The surface this nanobody covers on its target, a polyketide cyclase/dehydrase, has three parts: a helix rich in charged side chains, a largely hydrophobic patch where strands meet helices, and a neighbouring loop of small residues. Every structure below, and every gain, loss or tie, is computed rather than measured.

Target: MSSLHEVRHVSVSIARAPAEVYAFASNPENLPRWATGLAGTIANVGGAWIADSPAGRVTVRFVERNTLGVLDHEIVLASGATIHTPMRVVPNGSGSEVTLTLFRLEGVSDERFSEDARWVEKDLNALKRLLER

Starting nanobody: QVQLVESGGGMVQPGGSLRLSCAASGFTFSDYEMSWVRRAPGKGPEWVSTIEGGSGDAYYADSVKGRFTISRDNAKNTLYLQMNSLKPEDTALYYCARIDSENSLFGALGHWGQGTQVTVSS

Predicted complex (target, then binder):
């Protein structure tokens, strides 16, 4: 944990006010509408957001709701592994910029890191299309 | 081009066994976690098992623990599922899937095979 990781920032510009984008994206019930990797369901079970998906059971934890546009979250995979994902909604003129930061963890190949970024891009573009409807 | 081809399905009686195989090509197989997913008639996809590329650590749905064993042969680019003590409720189309992304919030399964049918009936 002492070395720096390679990083990519994946972002999308959304023609909606930051408060509107944040309210939508911070609500875990909305995830199946824009998280395009799987067409799964999500439910609150004892205060935790749990999806029983074809990739396995995952738990999603967002940071506490805030006014700073912070949507950092953790994904706990069926294996027990935890993925930490910084995510932000900030003003971009009259609209918003939504950015997700990807860190290349030890052992992740170039191919896998690029594929990860492409899926995040699909998700963010799905969010854009849904909100700009 | 990523290809995943499942085989080994068939008809068996309750209590029987089957071994499924999945031939993978078009990517560095050992870099990716791999899963078996099944779809029973009239139901959505159900996760069965996942195996890590490097460590080989394996994880199972509660419904199959102790009966099914996932394994991989990275030298042969092949994923396996040994299914023992089969029950009628295991009847499904079984798919081999590659986990493409962990940061897409549901663990993107962007590449699937065509599936192999397993039927358990008396």
């Amino acid at each position: 944990m002492s070395s720096l990781h390679e990083v990519r920032h994946v972002s999308v510009s959304i023609a909606r006010a930051p408060a509107e984008v944040y309210a939508f994206a911070s609500n875990p019930e909305n995830l199946p509408r824009w998280a395009t990797g799987l067409a799964g369901t999500i439910a609150n079970v004892g205060g935790a957001w749990i999806a029983d998906s074809p990739a396995g059971r995952v738990t999603v934890r967002f940071v506490e709701r805030n006014t700073l546009g912070v949507l950092d979250h953790e994904i706990v995979l069926a294996s027990g592994a935890t993925i930490h994902t910084p995510m932000r909604v900030v003003p971009n003129g009259s609209g918003s910029e939504v950015t997700l930061t990807l860190f290349r963890l030890e052992g992740v190949s170039d191919e896998r890191f690029s594929e990860d970024a492409r899926w995040v891009e699909k998700d963010l573009n799905a969010l854009k299309r849904l909100l700009e409807r | 081009q990523v290809q995943l081809v499942e085989s080994g399905g068939g008809m068996v009686q309750p209590g029987g066994s089957l071994r499924l195989s999945c031939a993978a090509s078009g990517f560095t197989f050992s870099d990716y976690e791999m899963s078996w997913v099944r779809r029973a008639p009239g139901k959505g996809p159900e996760w069965v098992s996942t195996i890590e590329g490097g460590s080989g650590d394996a994880y199972y749905a509660d419904s199959v623990k102790g009966r099914f064993t996932i394994s991989r042969d990275n030298a042969k680019n092949t994923l396996y599922l040994q299914m023992n003590s089969l029950k009628p409720e295991d009847t499904a189309l079984y798919y081999c899937a590659r986990i493409d992304s962990e940061n897409s919030l549901f663990g993107a399964l962007g590449h699937w095979g065509q599936g192999t049918q397993v039927t358990v009936s008396s």

Numbering is sequential along each chain, not an antibody scheme. Initially, the binder's CDR1 faces target Glu111 and Arg112, while its CDR3 runs past target Trp119 toward the hydrophobic patch. All swaps are in the binder, each made on the best design so far, the working design.

## Round 1

Tyr32 to Arg replaces a CDR1 ring lying against target Glu111 and Arg112, and Gly107 to Tyr enlarges a CDR3 residue grazing target Leu38. The pair's predicted affinity trails that of the starting design. The variant cannot be placed reliably, so lost ring packing and crowding at 107 are only possibilities.

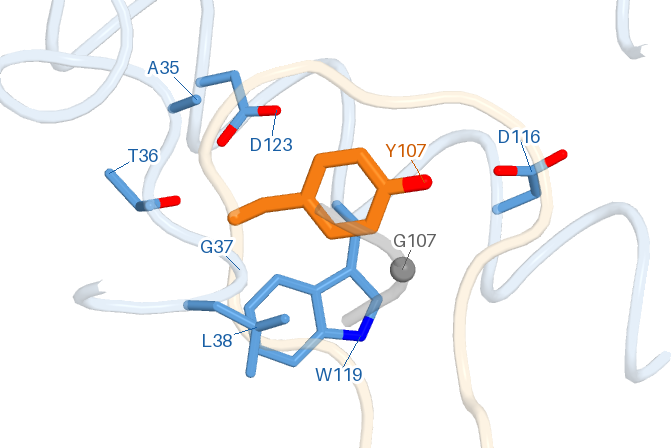
Gly107 to Tyr is overlaid on the earlier pose near target Leu38 and Trp119, with the old residue gray, the new one orange and the target blue. The close-ups each come from a single predicted structure, whose polar contacts are dashed; a bond that most other predictions lack is treated as absent in the text.

## Round 2

Glu52 to Ile, in CDR2, accompanies Gly107 to Val. The old residues only brush target Ser79 and Leu38, respectively. With these on the binder, predicted binding is up, and both enter the working design.

Val107 rests on target Ala55, while Ile52 has no lasting partner. Binder Thr28 gains a hydrogen bond to target Glu111, and binder Asn103 loses one to target Asp116. A compact hydrophobe plausibly suits the target loop, though neither swap is tested alone.

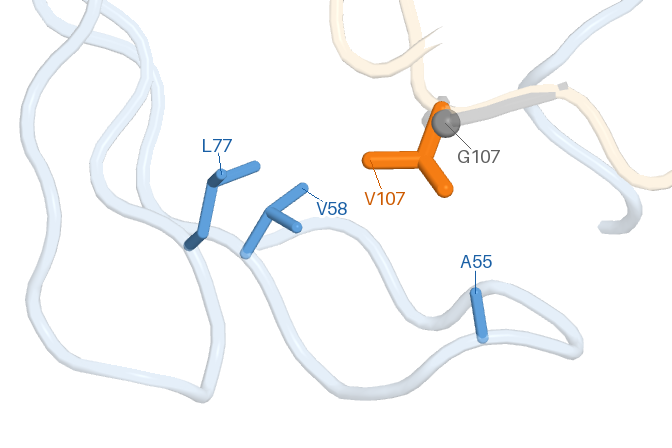
Gly107 to Val is shown with target Ala55, Val58 and Leu77.

## Round 3

Asp31 to Pro alters a CDR1 residue that hydrogen-bonds to target Ser109, makes a backbone hydrogen bond with target Arg112 and sits near the like-charged target Glu111. Ile99 to Tyr alters a CDR3 contact with target Ala55. The variant shows far poorer predicted binding. Its geometry is uncertain, but proline may distort CDR1, or tyrosine may not fit.

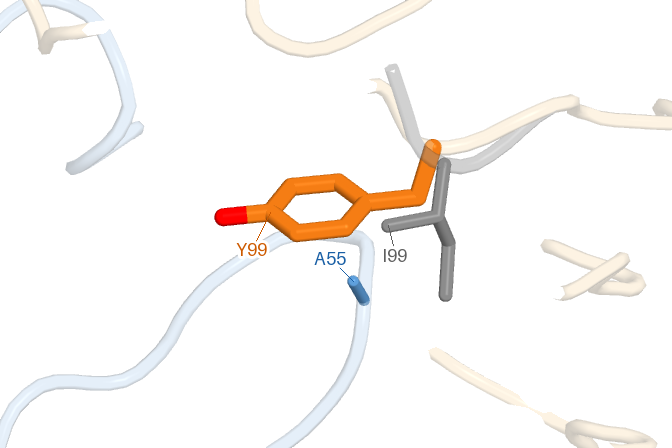
Ile99 to Tyr is overlaid on the earlier pose beside target Ala55.

## Round 4

Tyr59 to Thr shortens a CDR2 contact with target Ser79. Asp100 to Lys reverses the charge of a CDR3 residue that lies near target Glu115 and both touches and hydrogen-bonds to target Trp119. The modelled affinity falls far below the working design's. No dependable pose emerges, but losing the tryptophan interaction could outweigh any relief of charge repulsion.

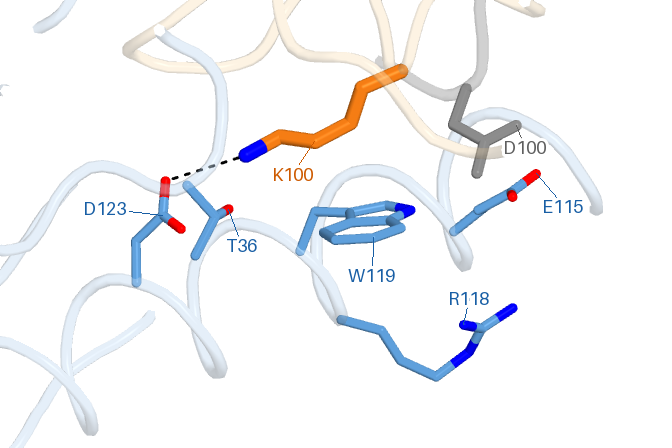
Asp100 to Lys is shown with target Glu115, Arg118 and Trp119.

## Round 5

Asp100 to Glu lengthens the acid beside target Trp119, and Val107 to Ser puts a polar group where valine meets target Ala55. With these swaps, computed binding is down against the working design. The new contacts are unclear. The longer acid may misplace its hydrogen bond, or serine may give up useful packing.

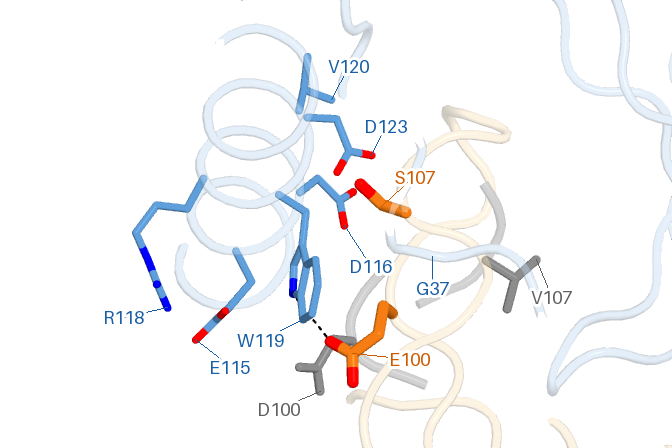
Asp100 to Glu and Val107 to Ser appear with target Gly37, Glu115 and Trp119.

## Round 6

Tyr32 to His changes the ring against target Glu111 and Arg112, which now also hydrogen-bonds to that glutamate. Gly110 to Leu enlarges a CDR3 residue skimming target Trp119. This variant is predicted to bind more poorly. With no settled pose, one guess is that histidine lacks tyrosine's reach, and another is that CDR3 needs glycine's flexibility.

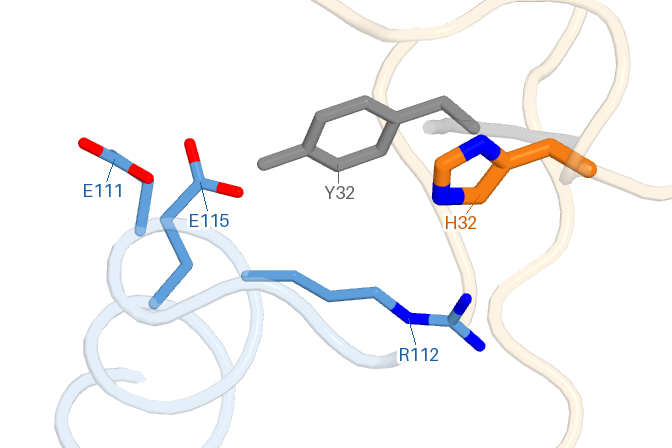
Tyr32 to His is shown with target Glu111, Arg112 and Glu115.

## Round 7

Tyr32 to Thr removes that same ring, Glu33 to Tyr removes a CDR1 salt bridge to target Arg112, and Ser101 to Arg replaces a CDR3 residue that hydrogen-bonds to target Asp116 and touches target Trp119. Their expected affinity trails the working design's by a wide margin. The arrangement is unresolved, though arginine may be too large for serine's niche despite the nearby acid.

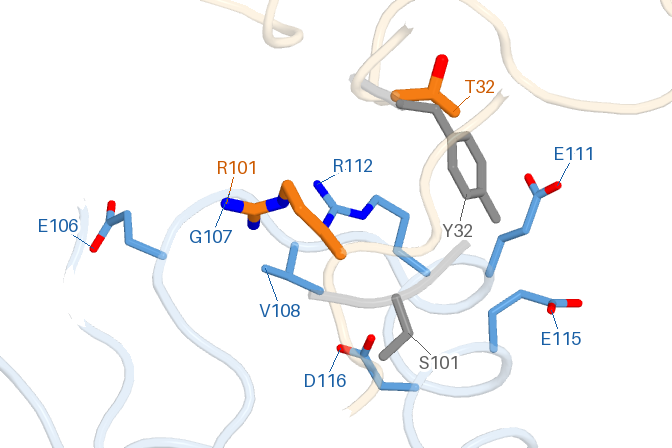
Ser101 to Arg and Tyr32 to Thr are overlaid on the earlier pose near target Glu111, Arg112 and Asp116.

## Round 8

Phe27 to Asn changes a CDR1 residue just reaching target Glu111. Phe106 to Leu changes a CDR3 ring nestled against target Leu31, Ala35 and Leu38. With both on the binder, predicted binding is sharply down. No trustworthy placement results. Leucine may underfill the patch, and Phe27 may help hold CDR1 in shape.

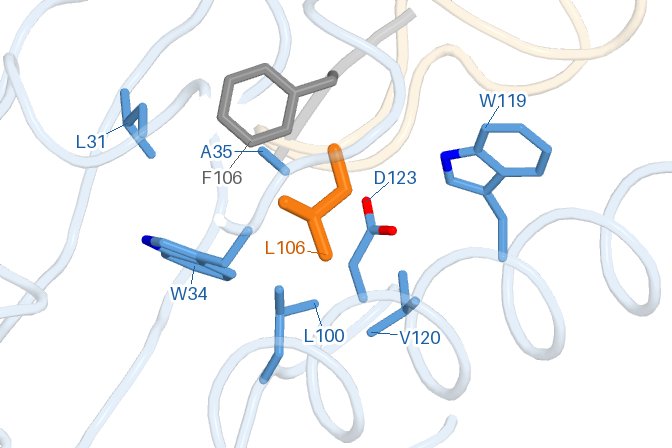
Phe106 to Leu is shown with target Leu31, Trp34 and Ala35.

## Round 9

Asp31 to Tyr and Asp100 to Asn neutralize acids near target Glu111 and Glu115, which hydrogen-bond to target Ser109 and Trp119, respectively, through the binder's aspartates. The variant shows much poorer modelled binding. Its contacts cannot be assigned, but those bonds may be worth more than the repulsion costs.

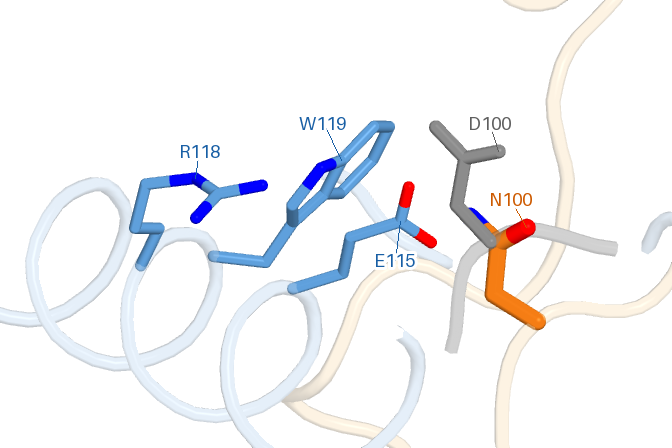
Asp100 to Asn is shown with target Glu115, Arg118 and Trp119.

## Round 10

Tyr32 to Asn takes the ring away from target Glu111 and Arg112, while Asp100 to Leu replaces the polar partner of target Trp119. The predicted affinity lands far short of the working design's. The pose is doubtful, but asparagine probably cannot match the ring's packing, and leucine's side chain cannot hydrogen-bond.

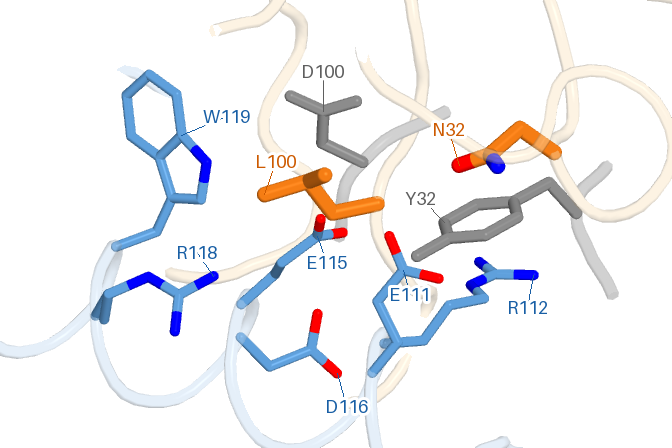
Asp100 to Leu and Tyr32 to Asn appear with target Glu111, Arg112 and Trp119.

## Round 11

Thr28 to Val changes a CDR1 residue hydrogen-bonded to target Glu111. Ser104 to Lys lengthens a CDR3 residue that, in the working design, only grazes target Thr85. With this pair, computed binding drops steeply. No clear structure explains it, though a lost hydroxyl or a buried charge could be responsible.

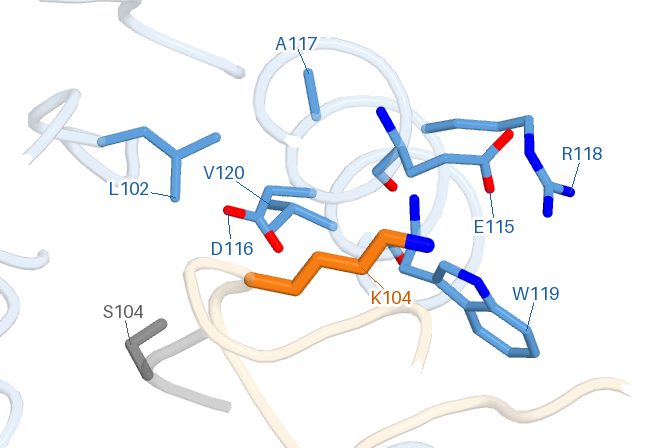
Ser104 to Lys is overlaid on the earlier pose near target Leu102, Asp116 and Val120.

## Round 12

Phe27 to His, Tyr59 to Met and Ser104 to His come together. The tyrosine leans on target Ser79, while the phenylalanine and serine lightly touch target Glu111 and Thr85. The variant shows far weaker predicted binding. Its placement is uncertain, leaving crowding at 104 as one candidate among several.

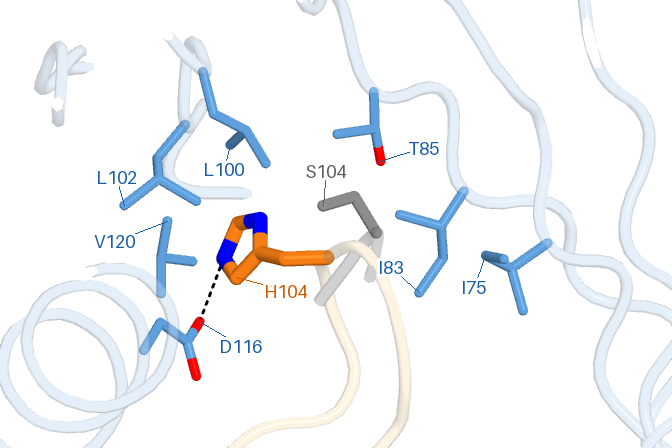
Ser104 to His is shown with target Ile83, Thr85 and Leu102.

## Round 13

Thr28 to His and Ser104 to Ile revisit the hydrogen bond to target Glu111 and the light contact with target Thr85. The expected affinity lies far behind the working design's, again without a reliable pose. Charged, aromatic and aliphatic replacements at 104 all accompany large losses, suggesting limited room, although each has companion swaps.

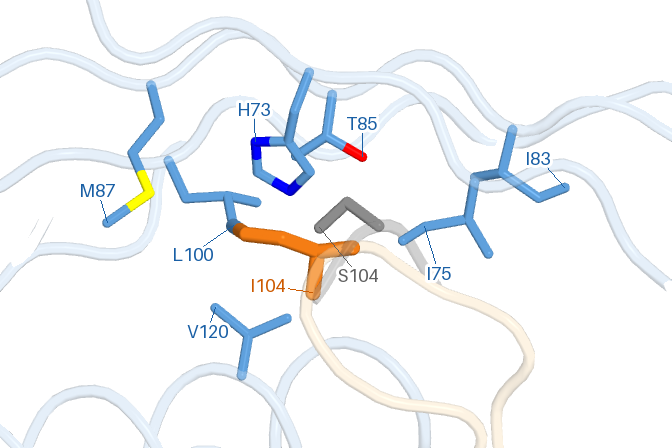
Ser104 to Ile is shown with target His73, Ile75 and Thr85.

## Round 14

Gly54 to Asn changes a CDR2 residue with no stable contact. In CDR3, Arg98 to Lys alters a salt bridge to target Glu115, and Glu102 to Thr replaces a residue that touches target Leu77 and pairs with target Arg112. With these on the binder, predicted binding is up, and all three carry forward.

Lys98 keeps the salt bridge, Thr102 hydrogen-bonds to target Arg112, and Asn54 brushes target Gly107. Target Glu115 gains a hydrogen bond from binder Tyr32 and packing from binder Asp100, while binder Trp47 leaves target Pro54. A closer fit along the helix may explain the gain, but no single swap can claim it.

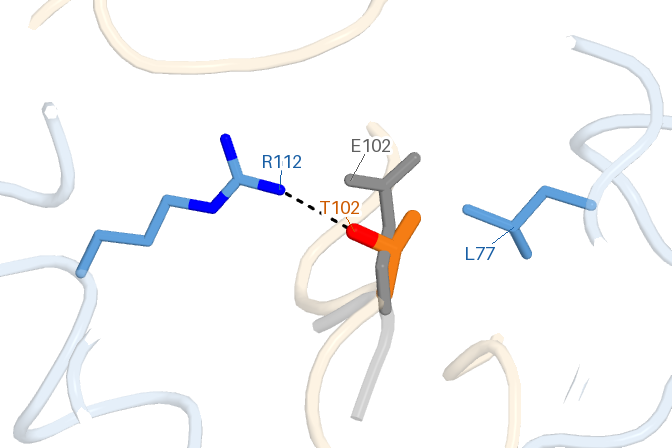
Glu102 to Thr is shown with target Leu77 and Arg112.

## Round 15

Leu105 to Phe and Leu109 to Ile both lie in CDR3. Leu105 sits against target Trp34, Leu100 and Asp123, with a backbone hydrogen bond to target His73, and Leu109 meets target Gly37 and Pro54. The variant shows essentially unchanged predicted binding, so the working design stays.

Phe105 contacts target Leu31, Trp34, Ala35, Phe62, His73 and Met87, without that backbone bond. Target Pro54 keeps Ile109 and gains binder Val37 and Trp47, but loses binder Ile99. The new packing seems merely to offset what is surrendered.

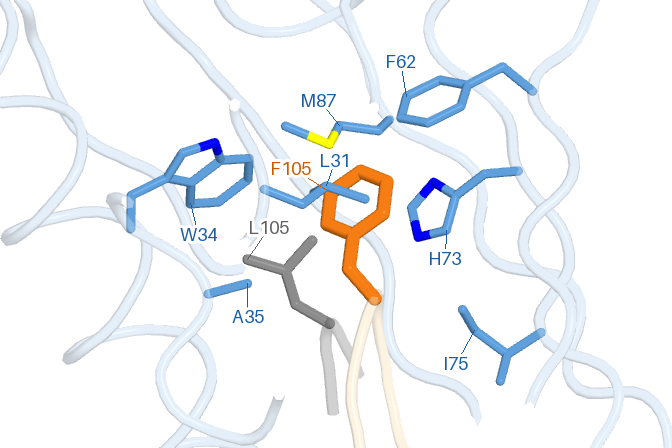
Leu105 to Phe is shown with target Trp34, Phe62, His73 and Met87.

## Round 16

Leu105 to Ile and Leu109 to Ala change the same leucines, the first beside target Trp34, Leu100 and Asp123, the second against target Gly37 and Pro54. Their predicted affinity far exceeds the working design's, and both are kept.

Ile105 retains leucine's contacts, including the backbone bond, and adds target Ala35. Ala109 still touches target Pro54. Binder Asn103 and Phe106 pick up target Ile83 and Ala51, respectively, and binder Thr28 adds a backbone hydrogen bond with target Glu111, although binder Thr102 loses its bond to target Arg112. Together, the swaps may let CDR3 seat more snugly.

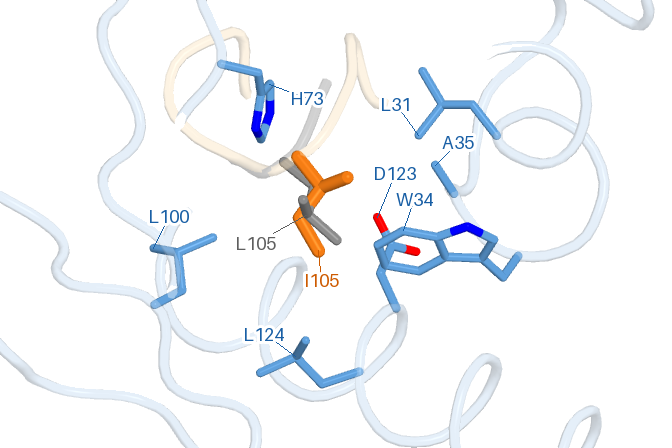
Leu105 to Ile is shown with target Trp34, Ala35, His73 and Leu100.

## What the predictions favor

The round 16 design is the best overall, predicted to bind far better than the start. It carries Glu52 to Ile, Gly54 to Asn, Arg98 to Lys, Glu102 to Thr, Leu105 to Ile, Gly107 to Val and Leu109 to Ala.

Final nanobody: QVQLVESGGGMVQPGGSLRLSCAASGFTFSDYEMSWVRRAPGKGPEWVSTIIGNSGDAYYADSVKGRFTISRDNAKNTLYLQMNSLKPEDTALYYCAKIDSTNSIFVAAGHWGQGTQVTVSS

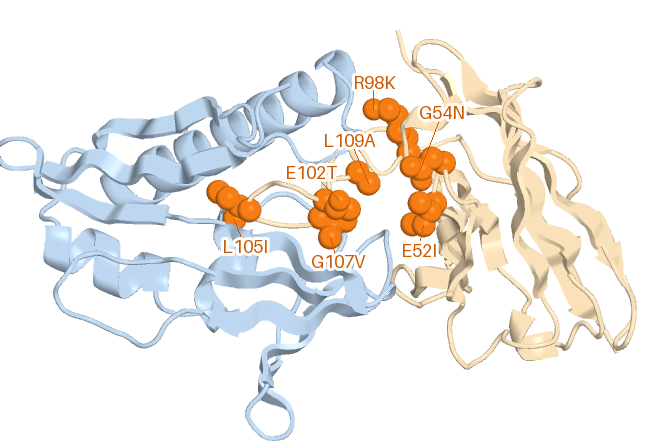
The final complex shows the target in pale blue and the binder in pale orange, with side chains changed from the start as orange spheres.

Because swaps always come in groups, preferences at single positions are inferences. Along the charged helix, the predictions favor precise polar partners: binder Thr28 and Tyr32 for target Glu111, binder Lys98 for target Glu115, binder Ser101 for target Asp116, and binder Asp100 for target Trp119. In the hydrophobic patch they favor a branched Ile105 and an aromatic Phe106 on the binder, the latter now against target Ala51, Val58 and Ile75. Around target Pro54, they favor the binder's aliphatic Ile99, Val107 and Ala109.

They argue against adding bulk at binder positions 99, 101 and 104, replacing the aromatics at 27, 32, 59 and 106, or removing the binder's hydrogen-bonding Asp31 and Asp100 simply because a target acid lies nearby.